The target is the bacterial small ribosomal subunit protein bS16: MVVIRLARGGAKKRPFFNIVAADSRNRRDGRFIERVGYYNPVASGAEKGLVVNTERLAYWEQNGAQLSPTVARLVKQAAKAAA

The starting minibinder, which serves as the first template, is: ESEAEVAEMGGQMLKAIFADESAKEAFAKLLNISIDDVDRLAERADELGLDRIVSLFEKMANSKEVKKVLTEKFGIDIKLAYDAYMEYVDEARQ

All structures and outcomes here are computed predictions, and none has been checked by experiment.

Would replacing the template with the E1→D/Q12→K candidate improve the binder? No, the predicted change is lateral, so the template stays. In the binder's opening loop, E1 sits near the like-charged target D29, whereas D1 grazes target R8. On helix 1, Q12 rests against target K13, while K12 only brushes target K13 and P15. Relieved repulsion may offset looser packing.

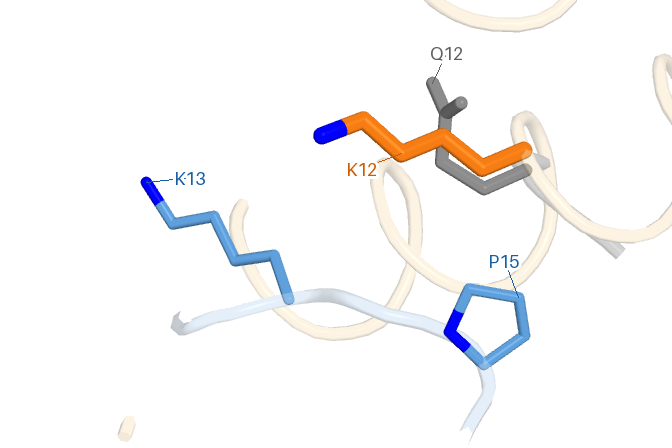
Q12→K beside target K13 and P15, with the old side chain gray, the new one orange and target residues blue. Each close-up shows one of several predicted models, with close polar atoms joined by dashes; a bond that most other predictions lack is treated as absent in the text.

If the template acquires E87→Q, which way does binding move? Downward, by prediction. On helix 6, E87 forms a salt bridge with target R28 and hydrogen bonds with target S68 and T70. The candidate cannot be placed reliably, but since glutamine keeps the shape and drops the charge, the charge probably matters.

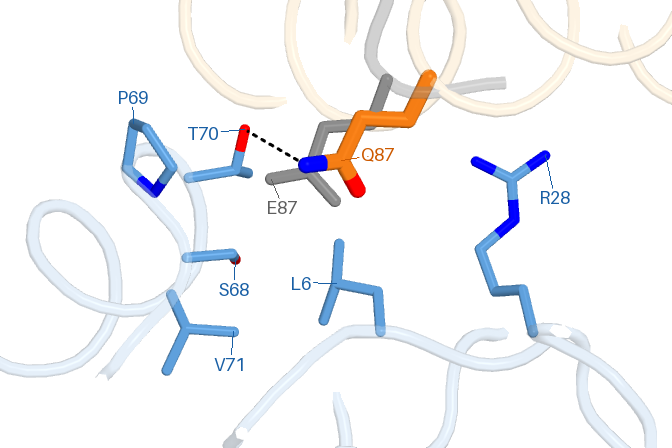
E87→Q with target R28, S68 and T70.

How does the E8→Y/E91→Q candidate bind compared with the template? About equally, in the model. E8 on helix 1 gives up a salt bridge to target K13, which tyrosine merely skims. On helix 6, Q91 still leans on target R28 without the charge pairing. Neither bridge seems essential, though new packing elsewhere may compensate.

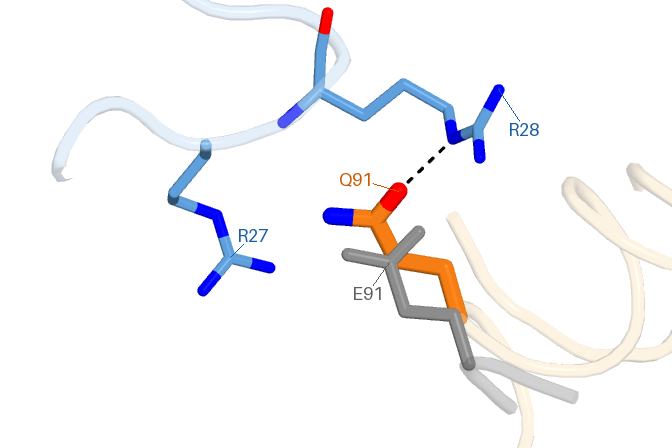
E91→Q with target R27 and R28.

In which direction does E1→Y/E91→D shift affinity? Predicted affinity drops. The swaps remove the acid near target D29 and shorten the one paired with target R28. With no dependable structure for the candidate, the contacts cannot say which is responsible.

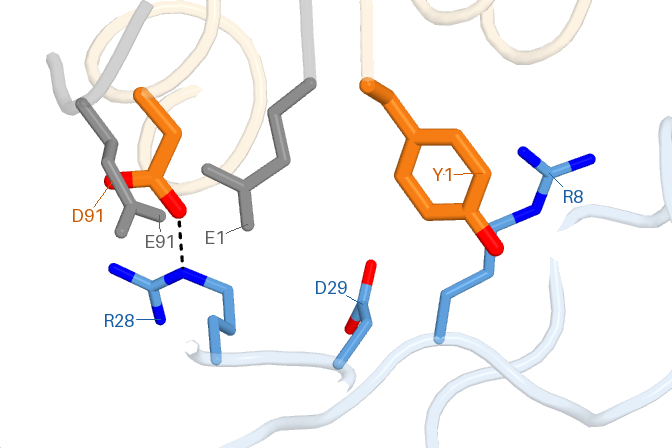
E1→Y/E91→D with target R8, R28 and D29.

Would D83→E/E91→K improve on the template? No, it is a predicted setback. On helix 6, D83 and E91 pair with target R73 and R28, respectively. The new arrangement is uncertain, but a lysine facing target R28 could turn attraction into repulsion.

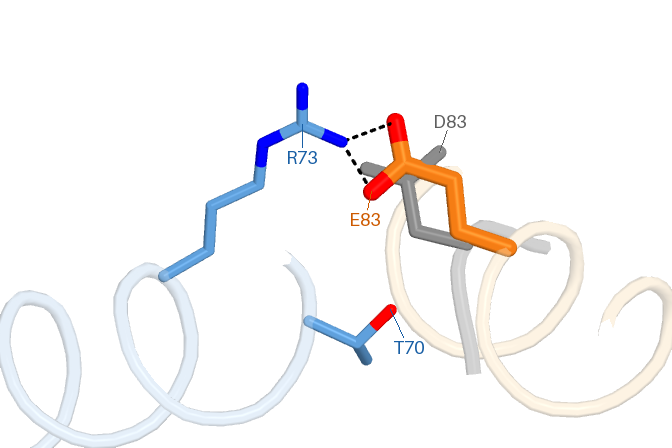
D83→E with target T70 and R73.

Suppose the template takes on Y85→F: where does binding go? Probably nowhere; the prediction stays flat. Y85 on helix 6 hardly reaches target F17, and phenylalanine makes no lasting contact, so the hydroxyl appears dispensable.

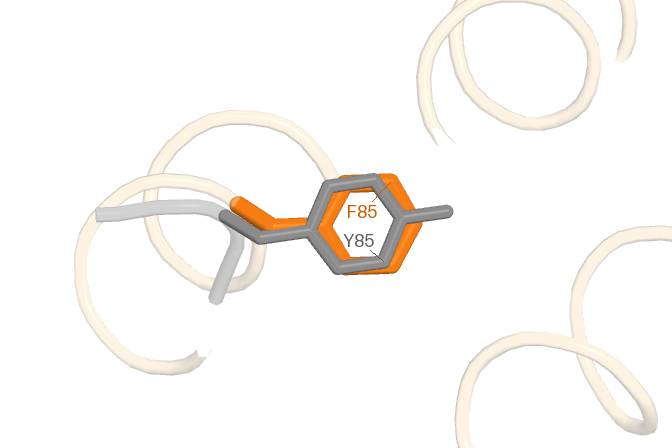
Y85→F, with no target residue near enough to draw.

How does the A81→Q candidate compare with the template? It is predicted to bind more weakly. A81 on helix 6 makes a backbone hydrogen bond with target Y39. The candidate has no clear placement; perhaps so close an approach leaves little room for glutamine.

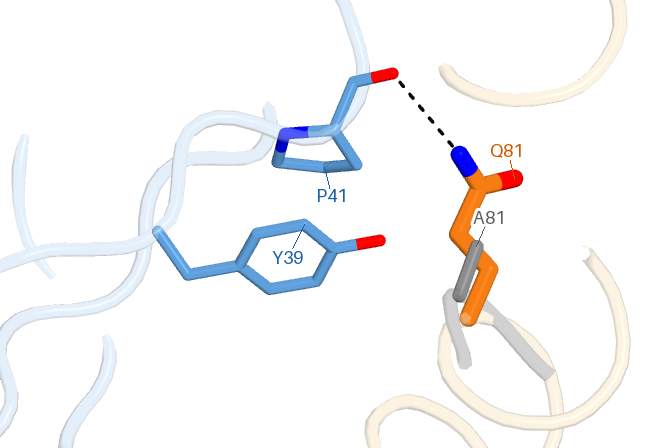
A81→Q with target Y39 and P41.

Which way does F74→M/E91→Q push affinity? Upward, as computed, and this candidate becomes the template. F74 on helix 5 lies against target S44, while the more flexible methionine only grazes target A43 and S44. Q91 stays against target R28 without a salt bridge. Elsewhere, binder M13 and L80 gain packing on target V42 and Y39, respectively, although binder Y88 loses hydrogen bonds. The binder may settle better, but neither swap can take sole credit.

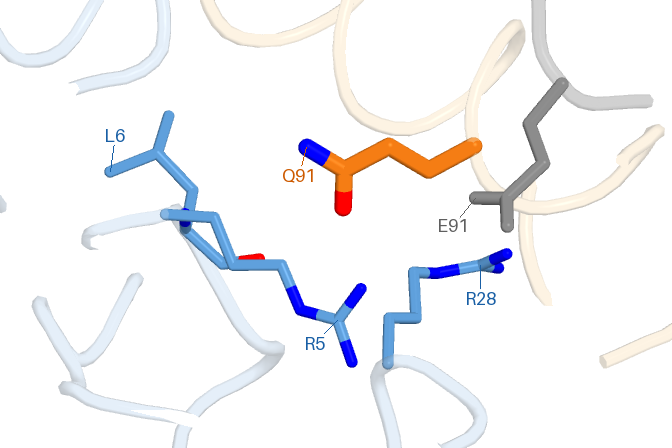
E91→Q with target R5, L6 and R28.

Would E87→N/Y88→R be a step up from this template? No, a large setback is predicted. E87 hydrogen-bonds to target S68 and T70, and its helix 6 neighbor Y88 rests on target R8 and F17. No trustworthy pose emerges. Asparagine may fall short of those bonds, and arginine may be repelled by target R8.

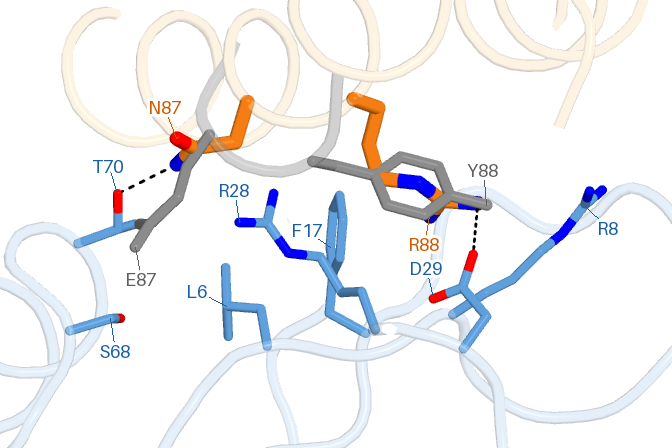
E87→N/Y88→R with target R8, F17, S68 and T70.

If the template gains K79→Y/D83→E, how does binding respond? It is expected to stay level. On helix 6, K79 has no stable partner and tyrosine just reaches target R73. E83 preserves the salt bridge to that arginine and adds a backbone hydrogen bond with target T70. This tolerance hints that E91→K was the costlier half of the earlier pair.

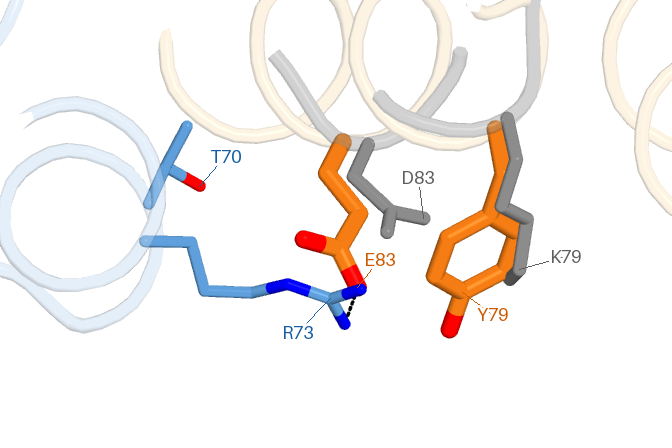
K79→Y/D83→E with target T70 and R73.

How does the E1→S/D83→L candidate bind relative to the template? More tightly, by prediction, and it becomes the new template. Serine removes the negative charge near target D29. L83 loses the salt bridge to target R73 but still lies along it, and gains a backbone hydrogen bond with target T70. Either swap could supply the benefit.

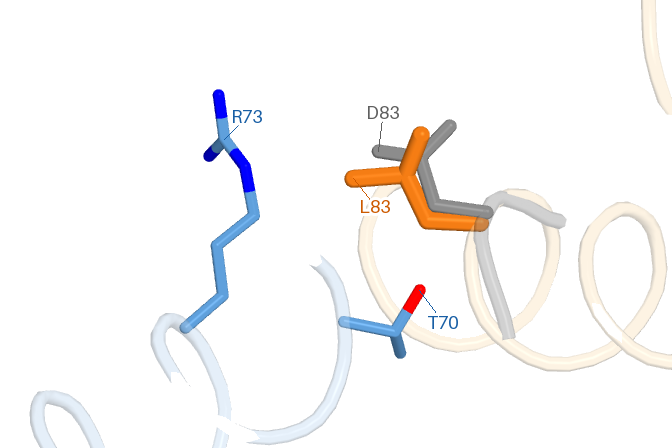
D83→L with target T70 and R73.

In which direction does L83→G move affinity? Neither; computed affinity is about unchanged. Glycine loses the packing against target R73 and keeps the backbone bond with target T70, suggesting that the leucine side chain contributes little.

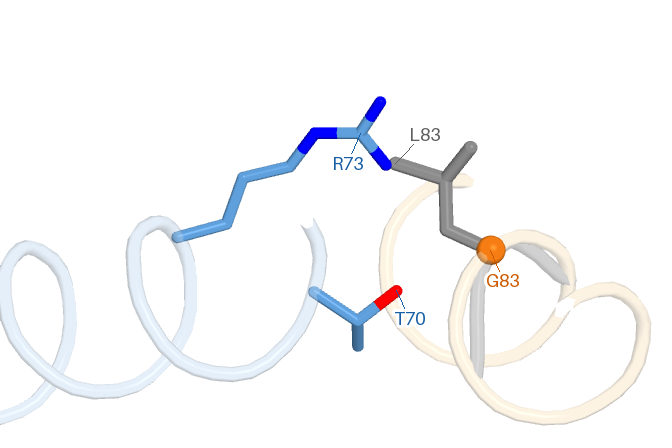
L83→G with target T70 and R73.

Would trading the template for E8→P/L83→F help? No, it is modelled as a sideways move. E8, which in this template pairs with target R8, gives way to a proline with no persistent contact. F83 reproduces leucine's contacts with target T70 and R73, so this position seems to accept very different sizes.

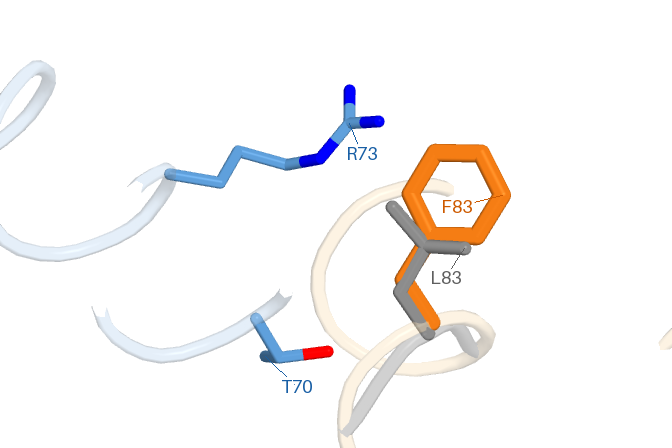
L83→F with target T70 and R73.

Were the template to acquire S1→L/D77→I, where would binding head? Sharply downward, the model predicts. S1 lightly touches target R28 and D29, and D77, in the loop before helix 6, skims target Y39. Such faint contacts do not explain the loss, and the candidate's placement is unresolved.

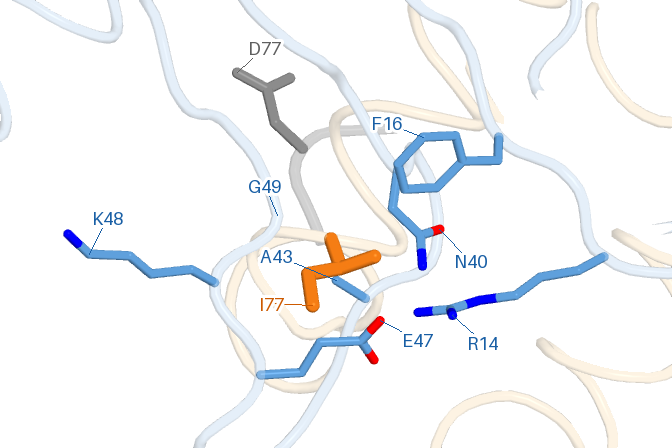
D77→I laid onto the template's pose, with target residues including F16, N40 and A43.

How does S1→D/I76→L fare against the template? Its predicted binding is weaker. D1 keeps no regular contact, while loop residue 76 shifts from target V42 to P41. Binder M13 also loses its hold on target V42, so poorer packing there may contribute.

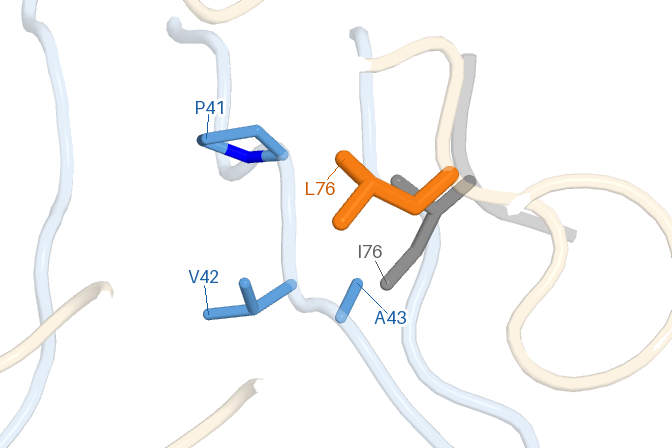
I76→L with target P41, V42 and A43.

Which way does A84→L/Q91→M shift affinity? Predicted affinity falls steeply. A84 on helix 6 nestles against target F17 and Y39; leucine leaves F17 and meets target L6, Y39 and T70. M91 retains only a trace of the contact with target R28. Contacts also rearrange elsewhere, suggesting that bulk at 84 may displace the helix, though the swaps are not separated.

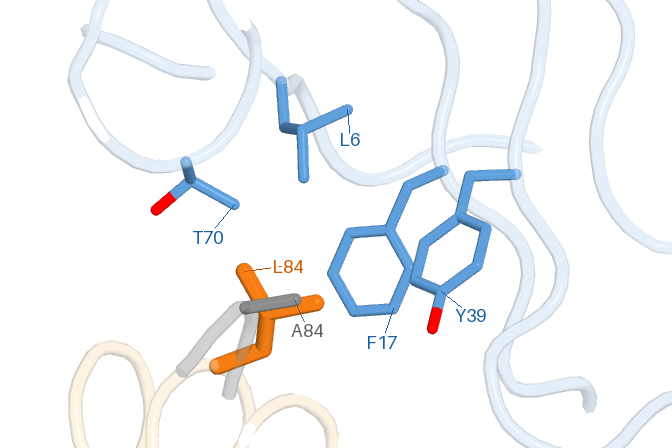
A84→L with target L6, F17, Y39 and T70.

Would A81→T/E87→F make a better binder? No, the prediction is far worse, with no reliable pose. Threonine adds a branch where A81 approaches target Y39, and phenylalanine cannot replace the side-chain hydrogen bonds from E87 to target S68 and T70. Both plausibly hurt.

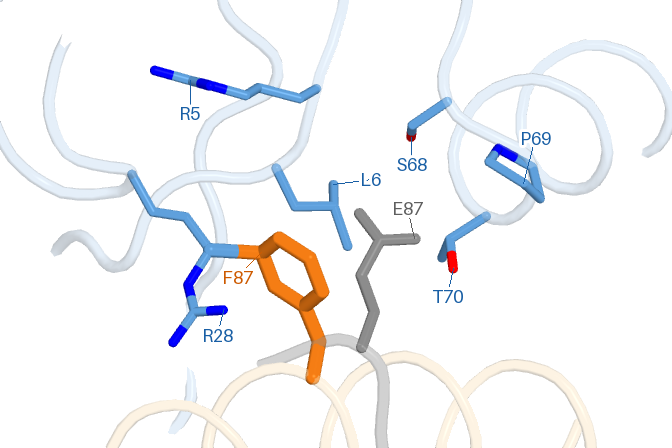
E87→F with target L6, R28, S68 and T70.

If the template picks up Q12→K/A81→V, what happens to binding? It is expected to weaken. Binder K12 keeps the packing on target K13 and P15 and bonds to the backbone of target K12, but brings positive charge near target R8. V81 touches target P41 in place of the backbone bond with target Y39. Repulsion, crowding or both may be at work.

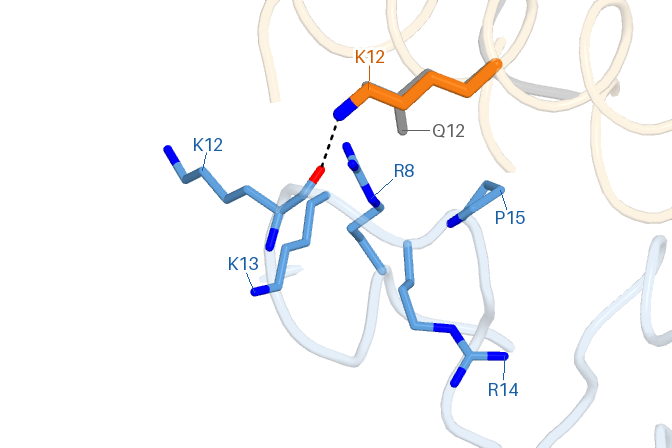
Q12→K with target R8, K12, K13 and P15.

How does the Y88→L candidate bind compared with the template? Much more tightly, by prediction, and the swap is kept. Tyrosine lies against target R8, F17 and R28 and hydrogen-bonds to target D29. Leucine forgoes that bond and tucks against target L6, A7, R8 and F17. Meanwhile, binder E8 switches its salt bridge to target K12, and binder M13 moves onto target F17. This swap alone produces the gain, probably because a compact nonpolar group fits these strands more snugly.

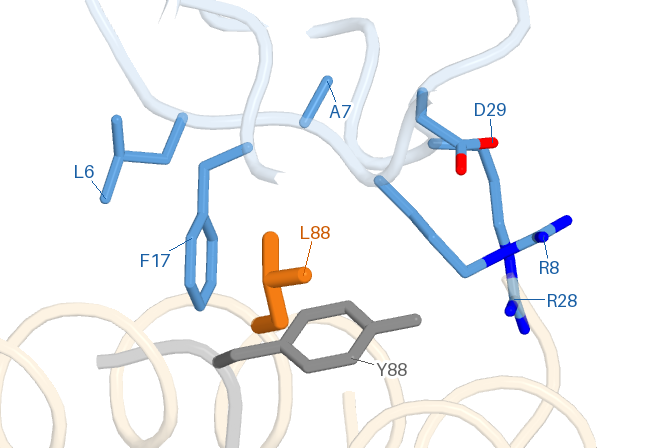
Y88→L with target L6, A7, R8, F17, R28 and D29.

The best design carries E1→S/F74→M/D83→L/Y88→L/E91→Q and is predicted to bind far better than the start: SSEAEVAEMGGQMLKAIFADESAKEAFAKLLNISIDDVDRLAERADELGLDRIVSLFEKMANSKEVKKVLTEKMGIDIKLAYLAYMELVDQARQ

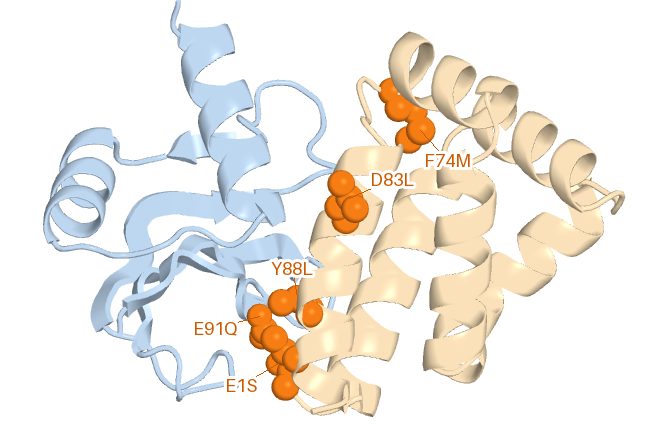
The final complex, with the target pale blue, the binder pale orange and side chains that differ from the start as orange spheres.

Against bS16, the predictions favor a close nonpolar fit to the target's strands around L6, F17 and Y39. Binder L80, A84 and L88 on helix 6 supply it, supported by M9 and M13 on helix 1 and by I76 against target V42. They favor leucine over tyrosine at binder position 88, alanine at 81 and probably 84, and glutamate at 87, within hydrogen-bonding reach of target S68.

Although this target surface is rich in arginine and lysine, not every salt bridge appears necessary: binder position 83 tolerates side chains of many sizes, and 91 does well as neutral glutamine. Small, uncharged serine suits position 1 near target D29. The predictions discourage enlarging A81 or replacing E87 and, on the weaker evidence of paired swaps, adding bulk at 84 or positive charge at 88 or 91.